# Fitting a nanobody to ribonuclease P protein component 2

The site on ribonuclease P protein component 2 from a Candidatus Bathyarchaeota archaeon poses a mixed chemical problem. Strand backbone offers hydrogen bonds, nonpolar side chains need cover, and arginines and lysines place positive charge nearby. A nanobody (VHH) has to accommodate all three with one surface.

Target sequence: MRRARHTPHQGGQRLLKRAKRRYLALRIDADESPEAKELINTIWEAVTKLYGEHGASLTSMALITYNADAKTAVIRASLETLNQLRAAIATITAIRNKEAAVHVDAVSGTIKALAQKLQTQNVTQHKA

Starting nanobody: EVQLVESGGGLVQAGGSLRLSCVASGITGSLPHMAWYRQPPGNERDWVATIFNSNTAYADSVKGRFTVSRDNAKNTLYLQMNSLEPEDTATYYCWDIDEDIWGQGTLVTVSS

Computed backbone of the complex, before any changes:
């Protein structure tokens, strides 16, 4: 059975019930907003380059949301490999051969807490 | 233990509509963070839509045509799909993000 490597939730064991996970709020710095698949593929390739395909699969990386207009995304990954994922994201200099960078604006253990961190950032940058 | 069952897929003509349902069982609370993904034949699973609390987000390819909603009293997630195109042909999966549980999928085939 073909399985999508860019949505890295793999079937099998229920290891995720015992593993903690984190949500990462991403901001894409690029002239043109990439497609969600292009973003995820680029992150997966960056992790694979540094840590191999087995290491990439251990991140359990999954896309939660993507907003092309705002150039933002939320992904989920395992806590155990979070530092490796963040390091790989920091190495990105292009998406689909167009110059880009990906920034991690916030990390939290729940989507609710992530949203609160982003709201605090938005308030301090509010135009009023 | 959460189990998800999708239904409502089928064969539909281009321009038509379908409503997919995802019924959750075995939950211990509400379903505040859910998503729809789809897998076109021979391709990877692609994100379609997410609902988290009262907020929704959509892939650009479906924005304006698809609407995700939730009925907490029935523990059911819905995907209303309008103006269907052949490129929407895929197996559609619902995902409980917090429990990391996927349904079995329901096939949607859009013919021209």

All structures and outcomes here come from a prediction model, and real binding may differ. Residues are numbered sequentially along each chain, without an antibody numbering scheme. Each candidate mutates the parent, the best nanobody so far, and is compared with it.

## T50→I + F52→Y

In the binder's CDR2, T50 hydrogen-bonds to the backbone of target I64, and both T50 and F52 rest against target T65. The candidate is predicted to bind worse and is dropped. The model finds no reliable pose. Isoleucine lacks threonine's hydroxyl and tyrosine adds one to the ring, so either could be responsible.

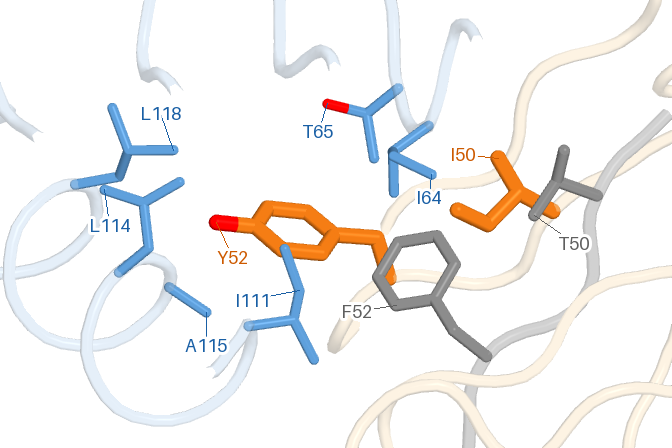
T50→I + F52→Y near target I64, T65 and I111, with old side chains gray, new ones orange and target residues blue. Dashes in these pictures mark polar contacts in a single prediction; only those that persist from model to model count as bonds in the text.

## N53→G

N53, also in CDR2, has no steady target contact. With glycine, the nanobody is expected to be a stronger binder and becomes the parent. G53 makes no lasting contact either, but the pose shifts, adding salt bridges from binder E44 to target R5 and binder K63 to target D69. Glycine's backbone freedom may let the loop settle differently.

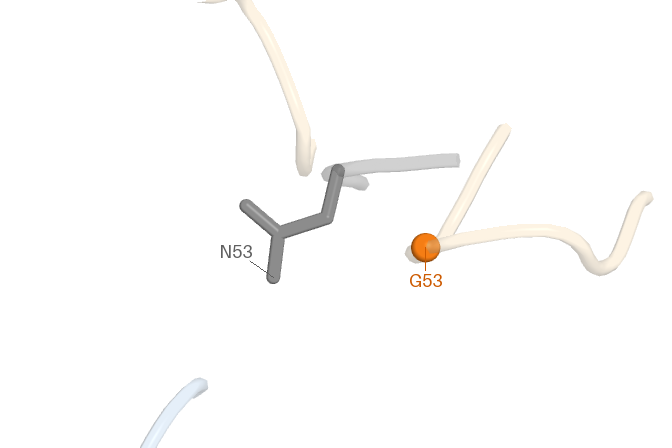
N53→G, with no target residue close enough to draw.

## T50→Y

This mutation replaces only T50, the partner of target I64 and T65. The candidate is predicted to bind far worse, and no dependable pose emerges. An aromatic ring probably cannot fit where threonine meets the strand.

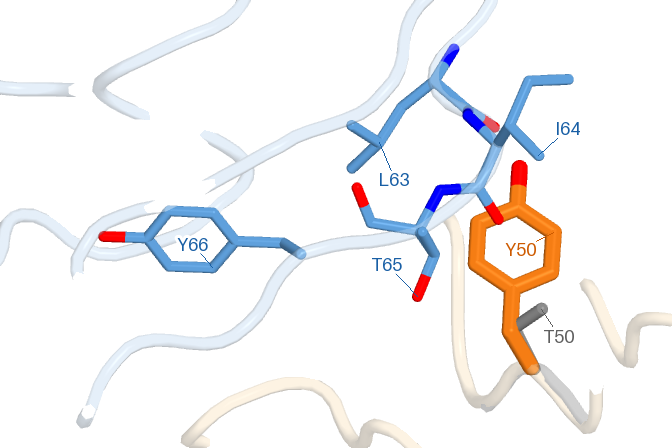
T50→Y laid onto the parent's pose, beside target L63 to Y66.

## D98→G

In the parent, CDR3 residue D98 only grazes target R18 and I111. Glycine is expected to make a much weaker binder, with no convincing placement. Such light contacts do not explain the loss, though added flexibility could disorder CDR3.

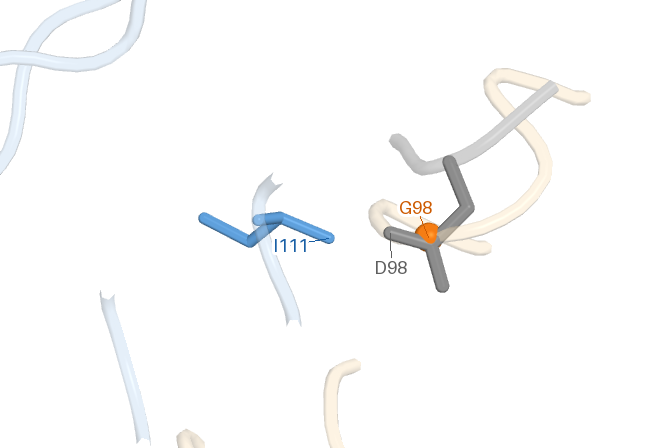
D98→G near target I111.

## A57→D + E99→D

A57 in CDR2 brushes target T65 and Y66, while E99 in CDR3 makes a salt bridge and a backbone hydrogen bond with target R18. This candidate is predicted to bind far better, and both mutations carry forward.

D57 hydrogen-bonds to target T65 and N67 and packs against Y66 and N67. D99 hardly reaches R18, the salt bridges from binder E44 and K63 disappear, and binder F52 loses contact with target I111. The new bonds at 57 are the likeliest source of the gain, although the paired change prevents firm credit.

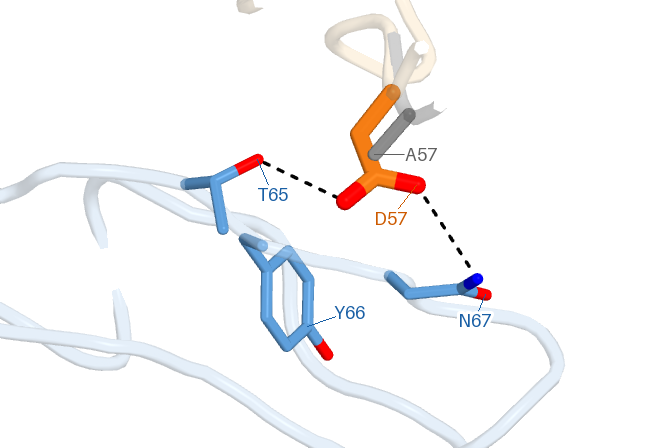
A57→D beside target T65, Y66 and N67.

## I97→L

I97 in CDR3 lies against target I64 and I111. Its isomer leucine is expected to give a weaker binder, so isoleucine stays. L97 keeps both contacts, but the pose moves and binder F52 meets target V74, I111 and A115. This nonpolar patch seems sensitive to side-chain shape.

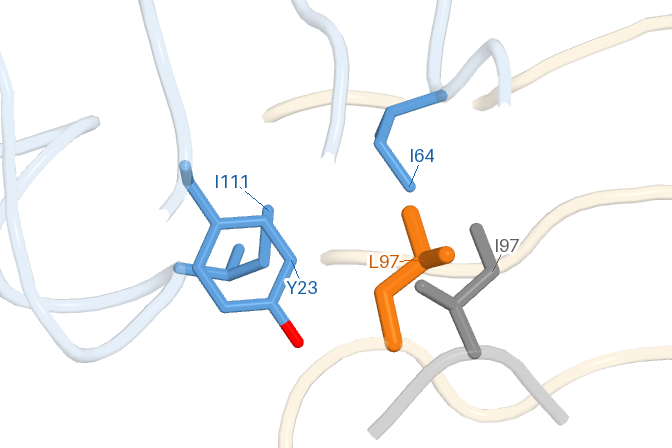
I97→L among target Y23, I64 and I111.

## I101→G

I101 in CDR3 has no consistent partner on the target. The glycine candidate is predicted to bind worse and is set aside. G101 has no steady contact either, so any explanation, such as lost support for the loop, is speculative.

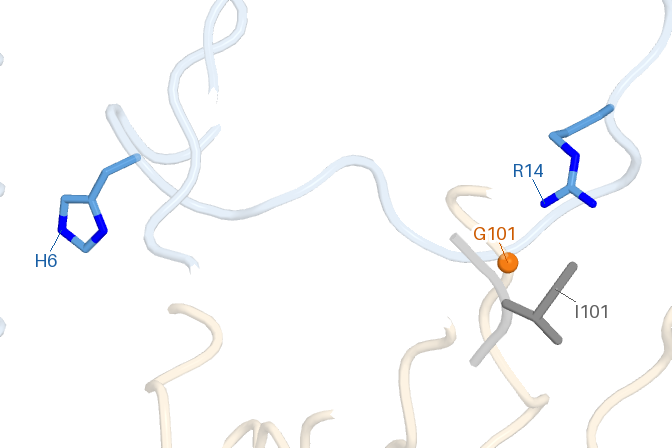
I101→G with target H6 and R14.

## F52→L

The ring of binder F52 packs against target T65. Leucine is expected to make a stronger binder, and this candidate becomes the parent. L52 retains T65 and also reaches target I111, suggesting that a smaller, aliphatic side chain fits better between them.

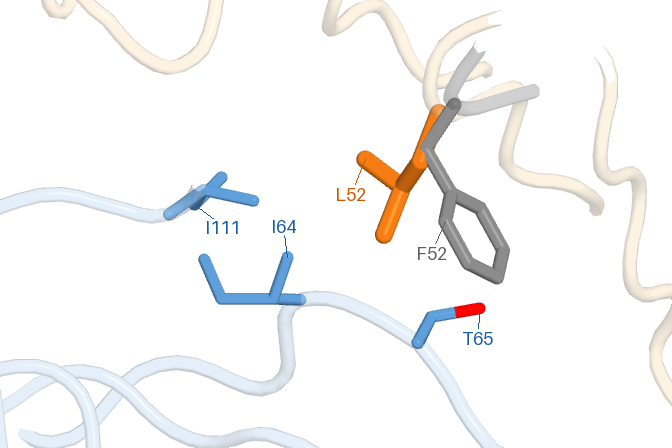
F52→L near target I64, T65 and I111.

## D57→N

Binder D57 hydrogen-bonds to target T65 and N67 and sits against Y66 and N67. With asparagine, the nanobody is predicted to bind about equally well, and the parent stands. N57 preserves the packing and the T65 bond, so the negative charge and the N67 bond appear dispensable.

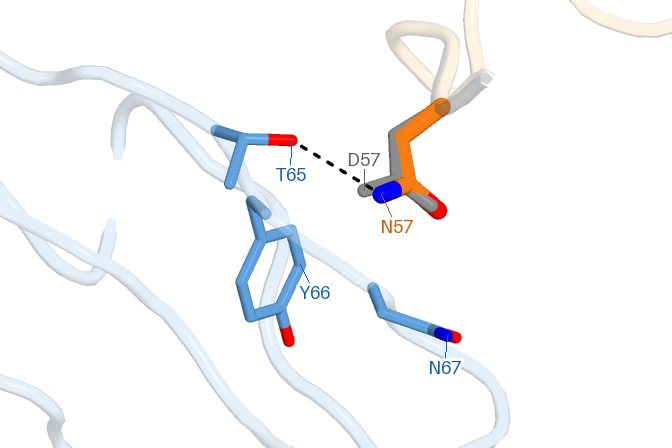
D57→N beside target T65, Y66 and N67.

## I97→T + D100→Q

Binder I97 now contacts target Y23, I64 and I111, while D100 in CDR3 forms salt bridges with target R21 and R76. The pair is predicted to bind far worse and yields no trustworthy pose. Threonine brings polarity to a nonpolar patch and glutamine removes a charge, and their effects cannot be separated here.

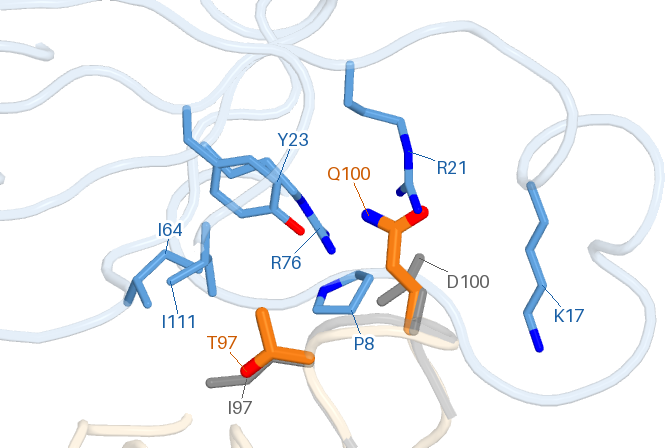
I97→T + D100→Q laid onto the parent's pose, near target R21, Y23, I64, R76 and I111.

## I97→A

Alanine cuts back the binder side chain that covers target Y23, I64 and I111. A much weaker binder is expected. The pose shifts, A97 makes backbone hydrogen bonds to target R21 and Y23, and binder W95 loses its packing against target R76. Those bonds apparently cannot replace the buried nonpolar surface.

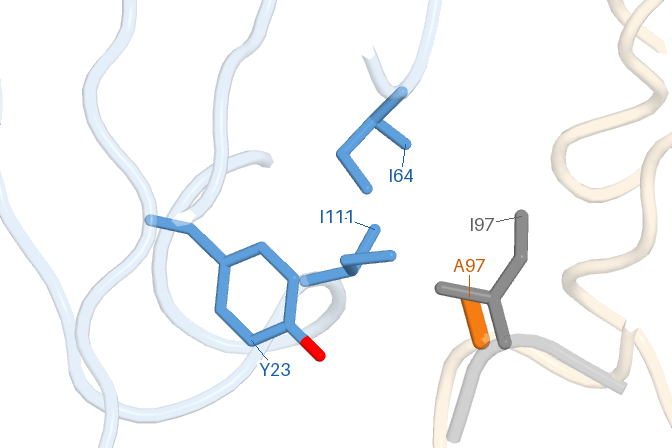
I97→A among target Y23, I64 and I111.

## D57→N + D100→Y

Binder D57 engages target T65 through N67, and D100 pairs with target R21 and R76. This combination is predicted to bind far worse. N57 behaves as before, Y100 packs against target R18, R21 and R76 without salt bridges, and binder I97 gains a backbone hydrogen bond to R76. Since D57→N alone is neutral, the loss probably comes from position 100.

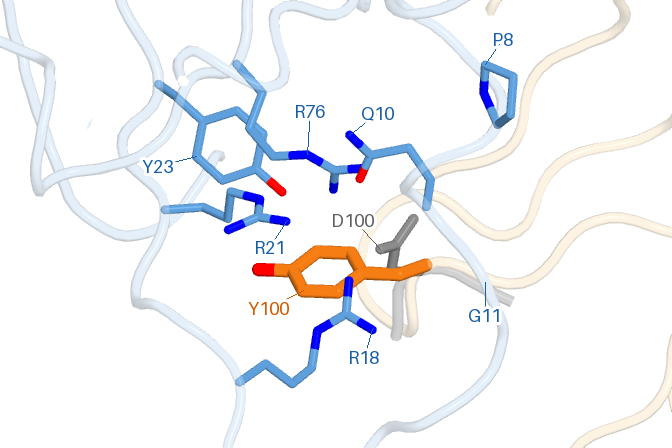
D100→Y near target R18, R21 and R76.

## Y58→S

Y58 in CDR2 only skims target Y66. Serine leaves predicted binding essentially unchanged, and the parent is retained. S58 makes the same marginal contact, so the ring seems to contribute little.

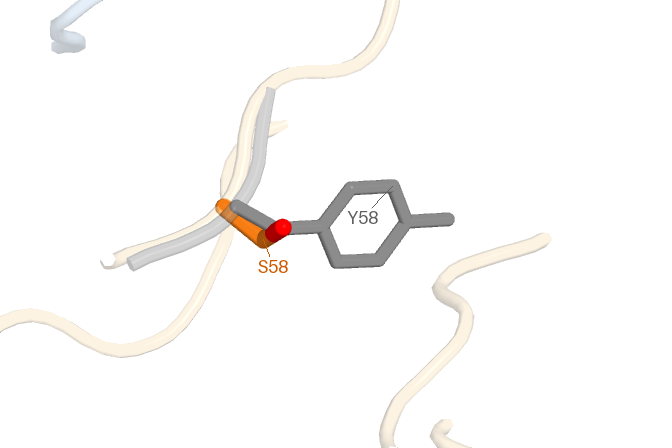
Y58→S, with no target residue near enough to show.

## T50→N + I97→V

Binder T50 bonds to the backbone of target I64, and I97 covers target Y23, I64 and I111. The candidate is expected to be a far weaker binder, and its pose is unresolved. Asparagine changes the hydrogen-bonding geometry and valine is one carbon short of isoleucine, so either or both may be at fault.

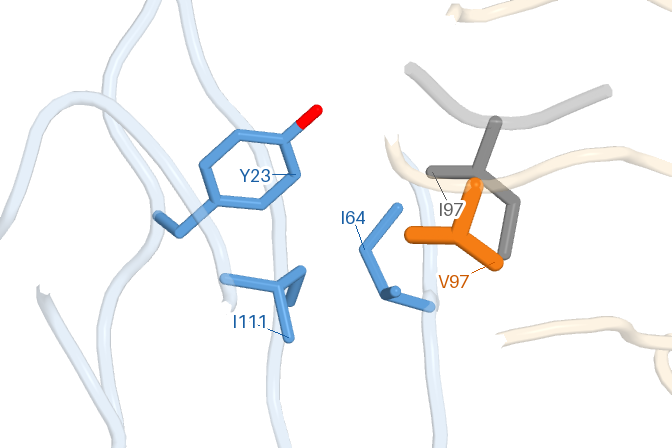
I97→V among target Y23, I64 and I111.

## D100→Y

Here only binder D100, the partner of target R21 and R76, changes. The nanobody is predicted to bind much worse. Y100 keeps just a packing contact with R76. This isolates the cost of the mutation and suggests that these arginines need a countercharge more than an aromatic face.

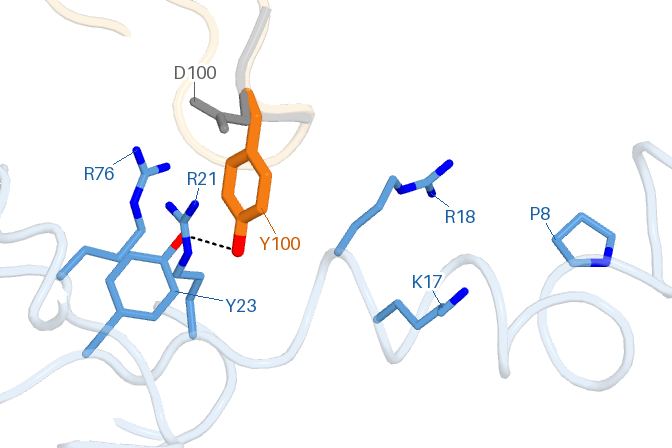
D100→Y near target R18, R21 and R76.

## D57→S + D98→H

Binder D57 holds target T65 through N67, while D98 lightly touches target Y23 and I111. Together the mutations are expected to give a much weaker binder. S57 keeps the T65 bond but loses the rest. In a shifted pose, H98 makes a backbone hydrogen bond to target R21, and binder R45 meets target P8. Lost packing at 57 and a disturbed CDR3 are both plausible causes.

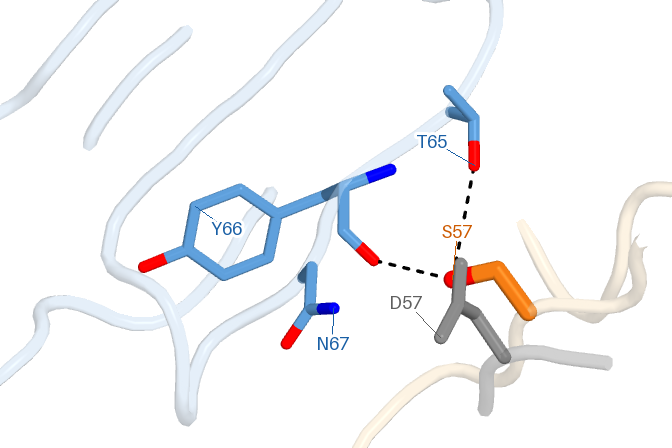
D57→S beside target T65, Y66 and N67.

## T50→M

Binder T50, seated against target I64 and T65, becomes a long, flexible methionine. The candidate is predicted to bind far worse and cannot be placed with confidence. Every candidate replacing T50 loses a reliable pose, which suggests a need for both threonine's compact shape and its hydroxyl.

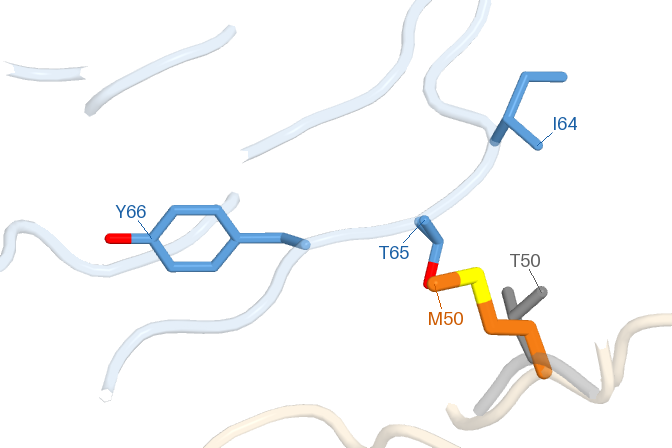
T50→M laid onto the parent's pose, beside target I64, T65 and Y66.

## Y58→K + W95→R

Binder Y58 grazes target Y66, and W95 in CDR3 packs against target I64 and R76. The result is expected to be a weaker binder and is not kept. K58 remains peripheral, while R95 puts positive charge near target R21 and R76. Binder W47 gains a hydrogen bond to the target's I64 backbone. Repulsion and lost packing at 95 are the likely causes, though neither mutation is tested alone.

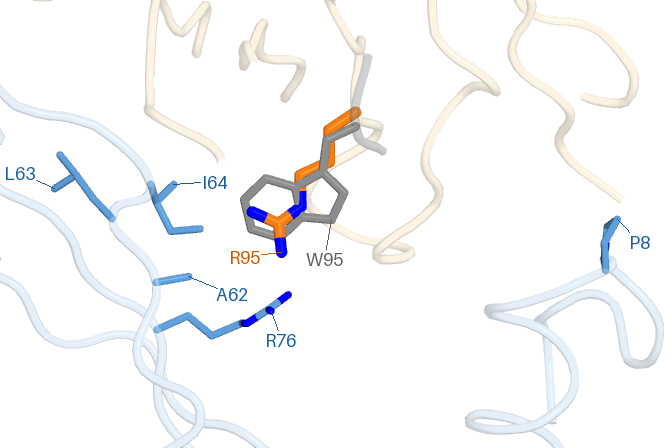
W95→R near target A62, I64 and R76.

## The resulting design

The best design carries N53→G + A57→D + E99→D + F52→L. It is predicted to bind far better than the starting nanobody, with a confidently modelled interface.

Final nanobody: EVQLVESGGGLVQAGGSLRLSCVASGITGSLPHMAWYRQPPGNERDWVATILGSNTDYADSVKGRFTVSRDNAKNTLYLQMNSLEPEDTATYYCWDIDDDIWGQGTLVTVSS

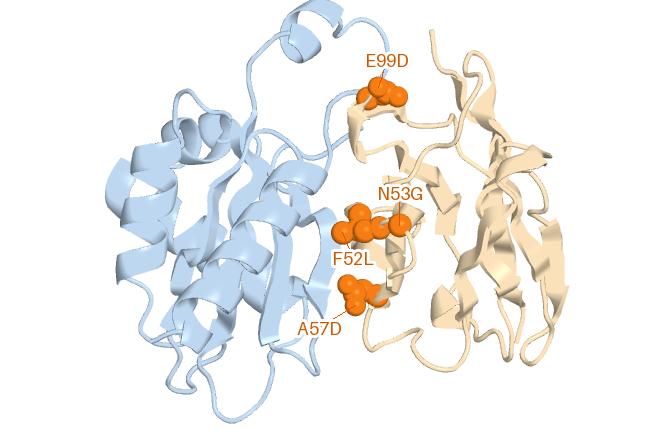
The final complex, with the target pale blue, the binder pale orange and side chains that differ from the start as orange spheres.

## What this target wants

Along the target strand from L63 to N67, the predictions favor closely fitted polar groups: threonine at binder position 50 and aspartate or asparagine at 57. Framework residues stay in place throughout, with binder Y37 bonding to the target's L63 backbone, W47 covering target A36, L63, T65 and Y66, and D46 pairing with target K37.

Around target I64 and I111, the predictions favor nonpolar side chains of particular shapes: leucine at binder 52, isoleucine at 97 and tryptophan at 95. Target R21 and R76 are best met by aspartate at binder 100. Glycine suits binder 53, and 58 tolerates serine.

The predictions argue against replacing binder T50, shrinking or reshaping I97, removing the charge at 100, or putting glycine at 98 or 101. Positive charge facing the target's arginines is probably also best avoided.